# Designing an antibody against ParE

How do you grip a surface that is both greasy and charged? This site on ParE, a plasmid stabilization system protein from Gammaproteobacteria, sets hydrophobic side chains among acids and bases, across helices and a short strand. A binder has to cover the former while accommodating the latter.

Our target: MRLKFTHESFNDLVRLREFIAEKNPSAAEKYARKLMSTIQNLIINPELGKILDEKPDVRELVAGNYIVRYSLRGDIIYILKVWHGKEYR

Our starting antibody Fv: VH: EVQLVESGGGLVKPGGSLKLSCAASGFTFSDYAMSWVRQTPEKRLEWVAMIDEDGDNKYYPDSVKGRFTISRDNAKNTLYLQMSSLRSEDTAMYYCARYRLFTMFDYWGQGTLVTVSS VL: DIQMTQSPASQSASLGESVTITCLASQTDYVAVAWYQQKPGKSPQLLIYANDKLHDGVPSRFSGSGSGTKFSFKISSLQAEDFVSYYCQQTLEEPYTFGGGTKLEIK

This is the structural model for those sequences.
Amino acid sequence: MRLKFTHESFNDLVRLREFIAEKNPSAAEKYARKLMSTIQNLIINPELGKILDEKPDVRELVAGNYIVRYSLRGDIIYILKVWHGKEYR
Amino acid sequence: EVQLVESGGGLVKPGGSLKLSCAASGFTFSDYAMSWVRQTPEKRLEWVAMIDEDGDNKYYPDSVKGRFTISRDNAKNTLYLQMSSLRSEDTAMYYCARYRLFTMFDYWGQGTLVTVSS
Amino acid sequence: DIQMTQSPASQSASLGESVTITCLASQTDYVAVAWYQQKPGKSPQLLIYANDKLHDGVPSRFSGSGSGTKFSFKISSLQAEDFVSYYCQQTLEEPYTFGGGTKLEIK
């Protein structure tokens, strides 16, 4: 399995890192690495996320405070969207 | 102020070895992945090595894999590139660069010149 | 490996004009790019990252855009210091390959 990012999901990751970087650039880098490592675990466990009822090709992984929306297409894992759970409160 | 200062370049014969150093200051060195990027006489830029913050993971393109070794000493705020089995096509200006995930190389040193010539 | 085809290799323009430099990625999937400026005798400096985001301290006359595999870098209202070289880089996957560069020359 290989990971691929969309334009939206890549921008999501940049946005999430930059939010922390306004206060502490070093903490933002550590945060970004941890989030990426969590996403990369899908290479080993591609079906870890739950299938969405309304979109059977789409899965969501909840990892701590973060939600990763992704799709499996052959041997490729497409990361579609990433957000913090509090962004929709 | 972020500063990266490379040293150790010079003239070396084909098949020879050379070790480059990069002294870092103005940031917490151990919090950042670091990279080496070279620029050939034809002005082409090539990524040649990357090392994570702890030094546990090292990455190379096929063109230098097995010949170059990146390393770091976080206690000395220093990045290294050990080059061996040097070829004429390795002649380049070698830059030390700070890596940020999703941004790539936000700060570069001034470079050190490596010339591989008979 | 993703190859980046940067064009043009050189371009002439006058002060106050706008120019656009293009990079094409060799694959059909989404690619993320960065843009660098290099003055003679100096190292490259980051201008644009993540396709369209200005690095801190970069003047707003510099911009990036693009989607898929085609990416553009634009300089509006050219200043004398802008007549130097520019490089794109794909930033998605190793090896992180660069475009061939564009030298911008004053007319």
């Amino acid at each position: 399995m290989r990971l691929k990012f969309t334009h939206e999901s890549f921008n999501d990751l940049v946005r999430l890192r930059e939010f922390i970087a306004e206060k502490n650039p070093s903490a933002a880098e550590k945060y970004a690495r941890k989030l990426m490592s969590t996403i990369q675990n899908l290479i080993i466990n591609p079906e870890l996320g739950k299938i969405l009822d309304e979109k059977p090709d789409v899965r969501e992984l909840v990892a701590g405070n973060y939600i990763v929306r992704y799709s499996l297409r052959g041997d490729i894992i497409y990361i579609l969207k990433v957000w913090h759970g509090k962004e929709y409160r | 102020e972020v500063q990266l200062v490379e040293s150790g370049g010079g003239l070396v014969k084909p098949g020879g070895s050379l070790k480059l150093s990069c002294a870092a200051s103005g940031f917490t060195f151990s919090d950042y992945a670091m990279s080496w990027v070279r620029q050939t006489p034809e002005k082409r830029l090539e990524w040649v090595a990357m090392i994570d913050e702890d030094g546990d993971n090292k990455y190379y393109p096929d063109s230098v894999k097995g010949r170059f070794t990146i390393s770091r000493d976080n206690a000395k705020n220093t990045l290294y590139l050990q080059m061996s089995s040097l070829r004429s096509e390795d002649t380049a200006m070698y830059y030390c660069a700070r890596y940020r995930l999703f941004t790539m190389f936000d700060y570069w040193g001034q470079g050190t010149l490596v010339t591989v010539s008979s | 490996d993703i190859q980046m085809t940067q064009s043009p290799a050189s371009q002439s323009a006058s002060l106050g004009e706008s120019v656009t430099i293009t990079c094409l990625a060799s694959q059909t999937d989404y690619v993320a790019v960065a843009w660098y400026q290099q003055k003679p005798g100096k190292s490259p400096q980051l201008l644009i990252y993540a396709n369209d985001k200005l690095h801190d301290g970069v003047p707003s006359r510099f911009s990036g855009s693009g989607s898929g595999t085609k990416f553009s870098f634009k300089i509006s209202s050219l200043q004398a210091e802008d007549f130097v070289s520019y490089y794109c880089q794909q930033t998605l996957e190793e090896p992180y390959t660069f475009g061939g560069g564009t030298k911008l020359e004053i007319k």

Every complex here is a model, and every outcome a prediction rather than a measurement. Numbering runs sequentially along each chain.

## Step 1: VH E to H at position 53

VH E53, in CDR-H2, packs against target R33 and forms a salt bridge with it, but lies near the like charge of target E29. The score is essentially unchanged, so we keep the starting design.

Histidine packs and hydrogen-bonds with R33. Perhaps relief from repulsion offsets the lost bridge.

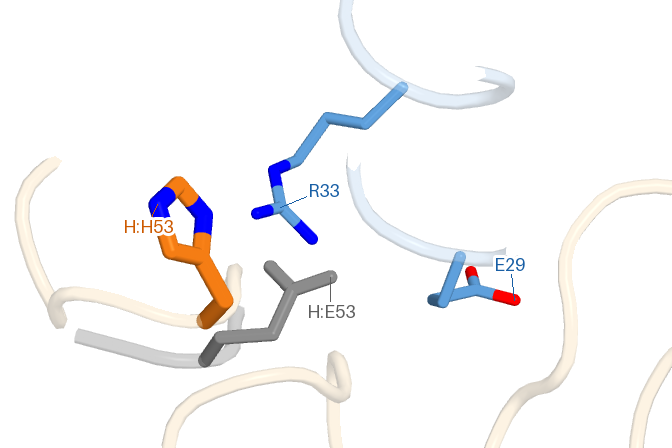
VH E to H at position 53 beside target E29 and R33, with the old side chain gray, the new one orange and the target blue. Here and below, any dashes link polar atoms that lie close in one sampled model; a bond that most other predictions lack is treated as absent in the text.

## Step 2: VH Y to N at position 32 and E to K at position 53

VH Y32, in CDR-H1, grazes target P25, while VH E53 pairs with target R33. The combination is computed to be strongly unfavorable.

No reliable pose emerges. Lysine may repel R33, but either mutation could be responsible.

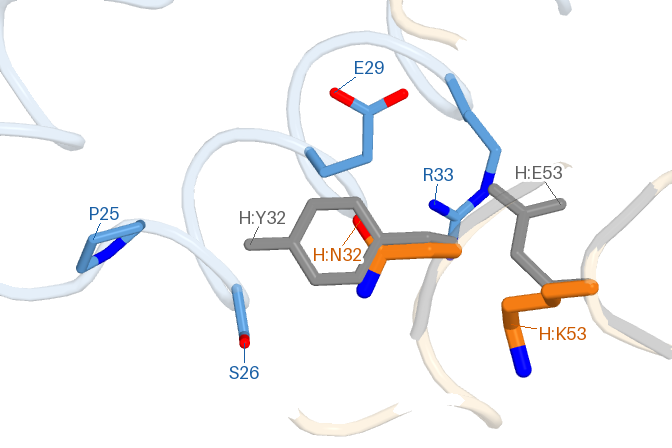
VH Y to N at position 32 and E to K at position 53, overlaid on the earlier pose near target P25, E29 and R33.

## Step 3: VH E to H at position 53 and R to A at position 100

Besides VH E53, we change VH R100 in CDR-H3, which bridges to target E18 and packs on E29, close to the positive R17. This pair is superior by the score and becomes the working design.

Histidine behaves as before, and alanine only brushes target R17 and E29. R17 loses hydrogen bonds to CDR-H3 but now packs against VH F102. Since histidine alone is neutral, the gain probably comes from removing an arginine that crowds another.

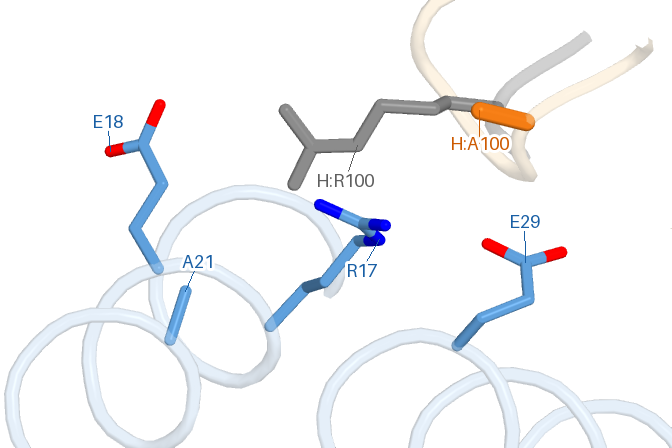
VH R to A at position 100, with target R17, E18 and E29.

## Step 4: VH H to E at position 53 and VL H to F at position 55

VH H53 packs and hydrogen-bonds with target R33; VL H55, in CDR-L2, has no lasting contact. The result is computed to be unfavorable.

Glutamate restores the salt bridge, and phenylalanine stays off the target. The contacts leave the decline unexplained.

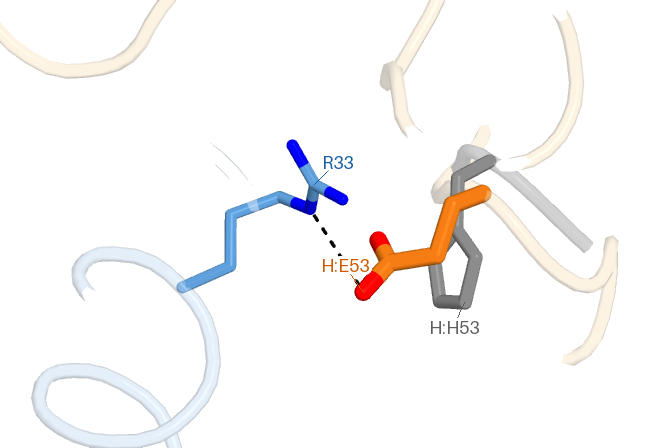
VH H to E at position 53, with target R33.

## Step 5: VH H to D at position 53 and F to I at position 102

VH H53 holds target R33, and VH F102 covers target F10, L13, V14, R17 and M36. By the score, this variant is inferior.

Aspartate makes no stable contact, and isoleucine loses F10 and M36. Both may be too short.

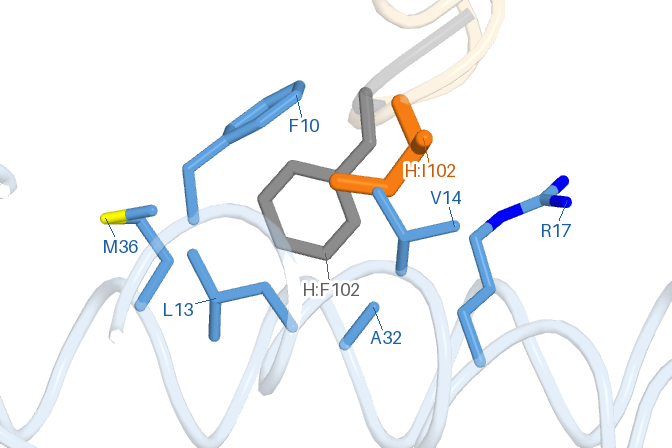
VH F to I at position 102, with target F10, L13, V14, R17 and M36.

## Step 6: VL Y to D at position 49

The framework residue VL Y49 hydrogen-bonds to target E18. Aspartate here is computed to be highly unfavorable.

The pose becomes uncertain, plausibly because we trade a hydrogen-bond donor for an acid facing another acid.

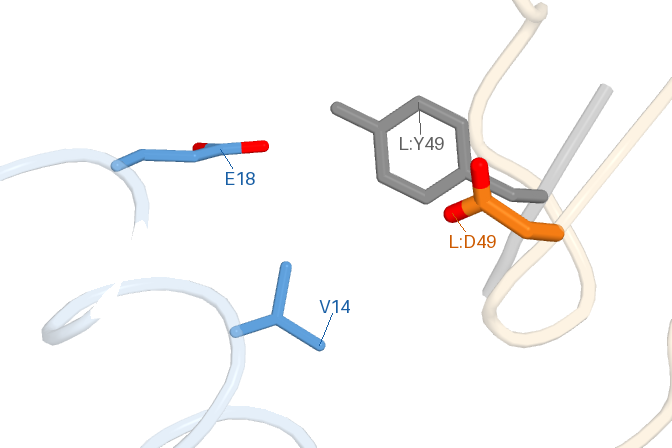
VL Y to D at position 49, with target V14 and E18.

## Step 7: VH F to N at position 102 and VL Y to S at position 30

VH F102 covers the target's hydrophobic patch, and VL Y30, in CDR-L1, rests on target T6. Together the mutations are far inferior by the score.

There is no dependable pose. Small polar residues probably cannot replace the rings' packing, though we cannot divide the blame.

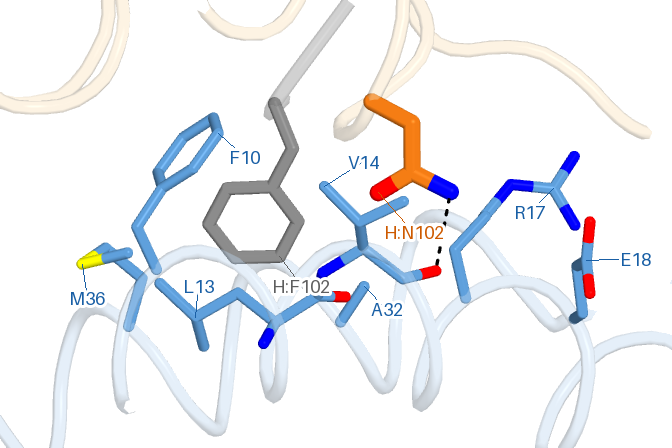
VH F to N at position 102, with target F10, L13, V14 and M36.

## Step 8: VL Y to F at position 30

Again we start from VL Y30 on target T6. The mutation is computed to be favorable, and we carry it forward.

Phenylalanine packs against target F5, T6, H7 and F10. Without a hydroxyl to keep solvated, the ring can presumably settle closer.

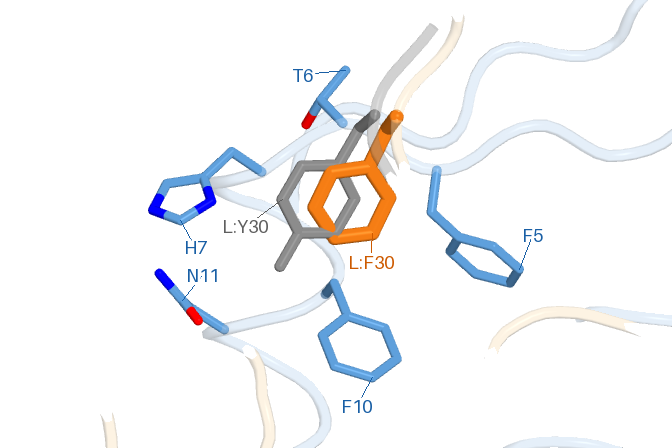
VL Y to F at position 30, with target F5, T6, H7 and F10.

## Step 9: VH D to Q at position 31 and VL Y to M at position 49

VH D31, in CDR-H1, packs and forms a salt bridge with target K30, and makes a backbone hydrogen bond with R33. VL Y49 bonds to target E18. The score rates this pair far inferior.

The model finds no convincing pose. Losing the charge, the hydroxyl or both could explain it.

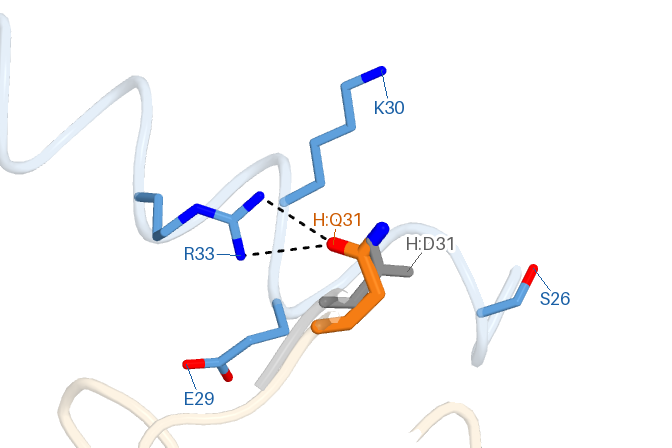
VH D to Q at position 31, with target K30 and R33.

## Step 10: VH L to W at position 101

VH L101, in CDR-H3, packs on target E29, A32 and R33, with backbone hydrogen bonds to R17 and E29. Tryptophan is computed to be unfavorable.

It keeps those contacts and adds target M36, so lost contacts are no explanation. Its bulk may strain the fit.

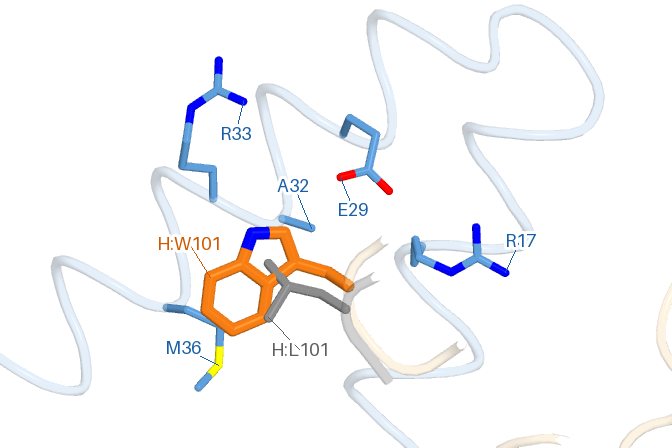
VH L to W at position 101, with target E29, A32, R33 and M36.

## Step 11: VH D to V at position 31 and VL D to G at position 29

VH D31 forms a salt bridge with target K30, as VL D29, in CDR-L1, does with target K4. Replacing both is computed to be very unfavorable.

No trustworthy pose remains, perhaps because both lysines lose their partners at once.

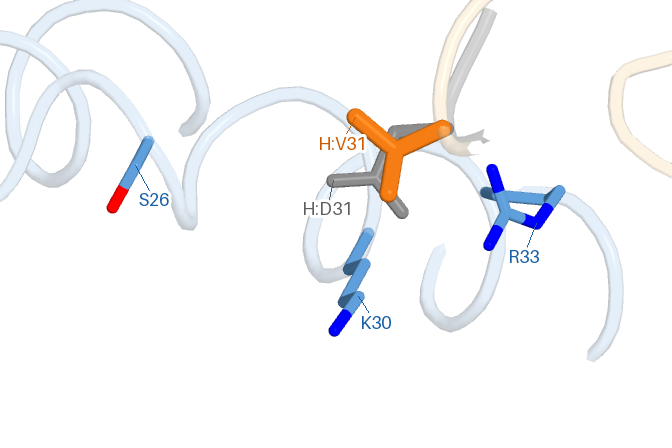
VH D to V at position 31, overlaid on the earlier pose near target K30 and R33.

## Step 12: VH L to F at position 101 and VL F to Y at position 30

VH L101 lies against target E29, A32 and R33; VL F30 spans target F5, T6, H7 and F10. This variant is much inferior by the score.

VH F101 trades packing on E29 for M36, while VL Y30 retreats to T6. Earlier steps suggest that both the bulk and the hydroxyl carry a cost.

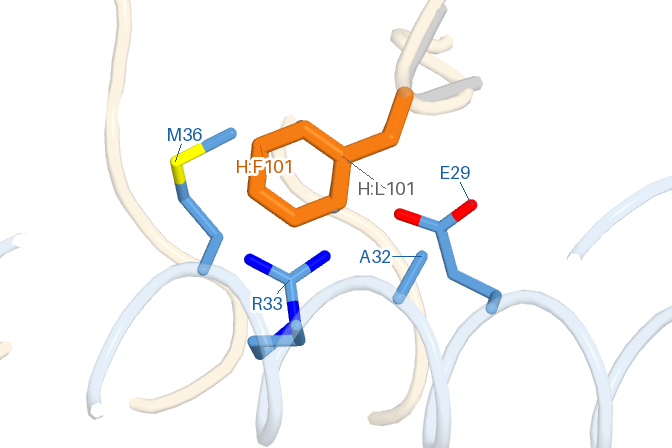
VH L to F at position 101, with target E29, A32, R33 and M36.

## Step 13: VH M to G at position 104 and VL L to Y at position 92

Neither VH M104, in CDR-H3, nor VL L92, in CDR-L3, steadily touches the target. The pair is computed to be strongly favorable and becomes our working design.

Tyrosine packs on target F5 and hydrogen-bonds to its backbone, a natural match for an exposed strand. Glycine makes no lasting contact but may let CDR-H3 adjust. Their contributions are not separated.

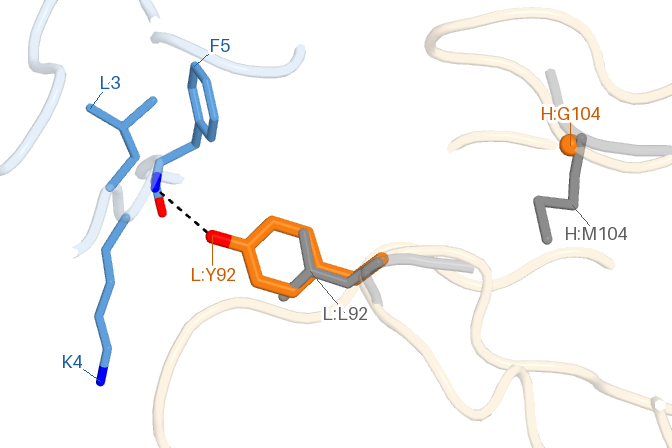
VL L to Y at position 92 and VH M to G at position 104, with target L3, K4 and F5.

## Step 14: VH L to T at position 101 and VL D to G at position 29

VH L101 packs on target E29, A32 and R33, and VL D29 pairs with target K4. The score stays about level, so the working design stands.

Threonine packs less but adds a hydrogen bond to E29. Glycine lets go of K4, and VL E93 takes over the bridge. That compensation hints that VH D31 was the costlier loss in step 11.

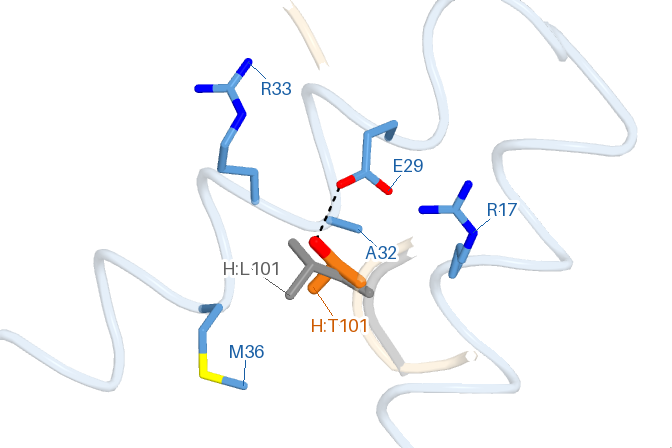
VH L to T at position 101, with target E29, A32 and R33.

## Step 15: VH D to G at position 31 and Y to P at position 32

VH D31 now packs on target E29 and K30, with its backbone bond to R33; VH Y32 also touches E29. The outcome is computed to be markedly unfavorable.

Glycine retains only the backbone bond, and proline still meets E29. Lost packing or a reshaped CDR-H1 may be the cause.

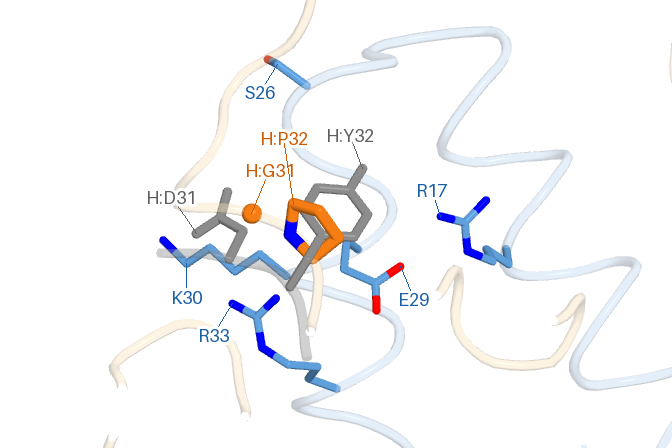
VH D to G at position 31 and Y to P at position 32, with target E29, K30 and R33.

## Step 16: VH G to I at position 104 and VL Y to L at position 92

VH G104 stays off the target, while VL Y92 holds target F5. By the score, this pair is far inferior.

Neither replacement makes steady contact, and VH D31 loses its packing. This supports step 13, again without separating the positions.

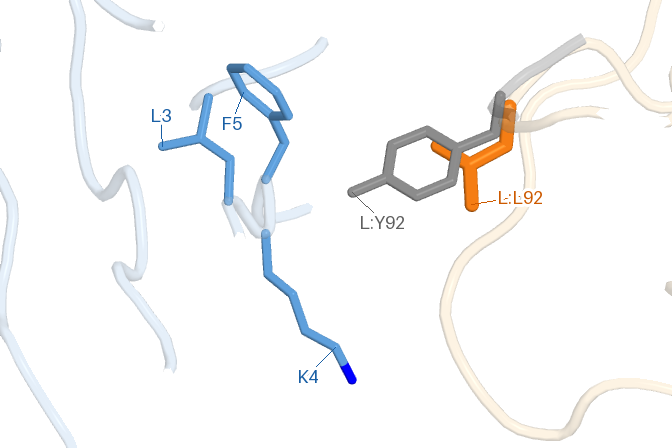
VL Y to L at position 92, with target L3, K4 and F5.

## What this target wants

The best design comes from step 13 and is predicted to be far superior to the start, with a confidently modeled interface. It carries VH H53, A100 and G104 with VL F30 and Y92.

Its sequence: VH: EVQLVESGGGLVKPGGSLKLSCAASGFTFSDYAMSWVRQTPEKRLEWVAMIDHDGDNKYYPDSVKGRFTISRDNAKNTLYLQMSSLRSEDTAMYYCARYALFTGFDYWGQGTLVTVSS VL: DIQMTQSPASQSASLGESVTITCLASQTDFVAVAWYQQKPGKSPQLLIYANDKLHDGVPSRFSGSGSGTKFSFKISSLQAEDFVSYYCQQTYEEPYTFGGGTKLEIK

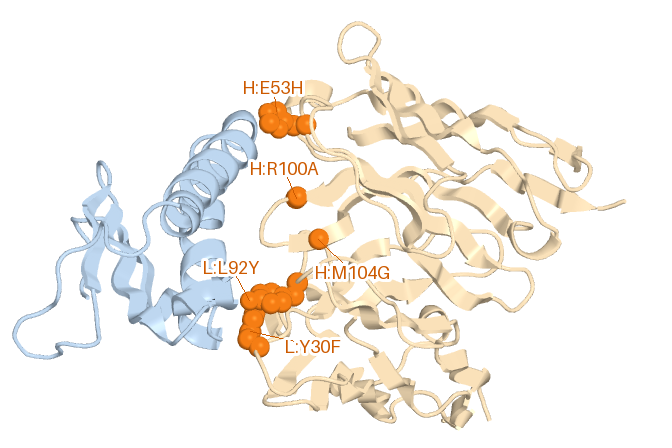
The final complex, with the target pale blue, the binder pale orange and side chains that differ from the start as orange spheres.

The predictions favor aromatic rings on the target's hydrophobic surfaces: VH F102 on L13, V14 and M36, hydroxyl-free VL F30 on F10, and VL Y92 on F5, tested together with glycine at VH 104.

For the polar positions, they favor keeping VH D31 near target K30, VH H53 against R33, and the VL Y49 hydroxyl at E18. VH 100 appears to suit a small neutral residue, and VH 101 a moderate one, leucine or possibly threonine.

They argue against large rings at VH 101, small polar replacements for the interface aromatics, and like charges facing target R17 or E18.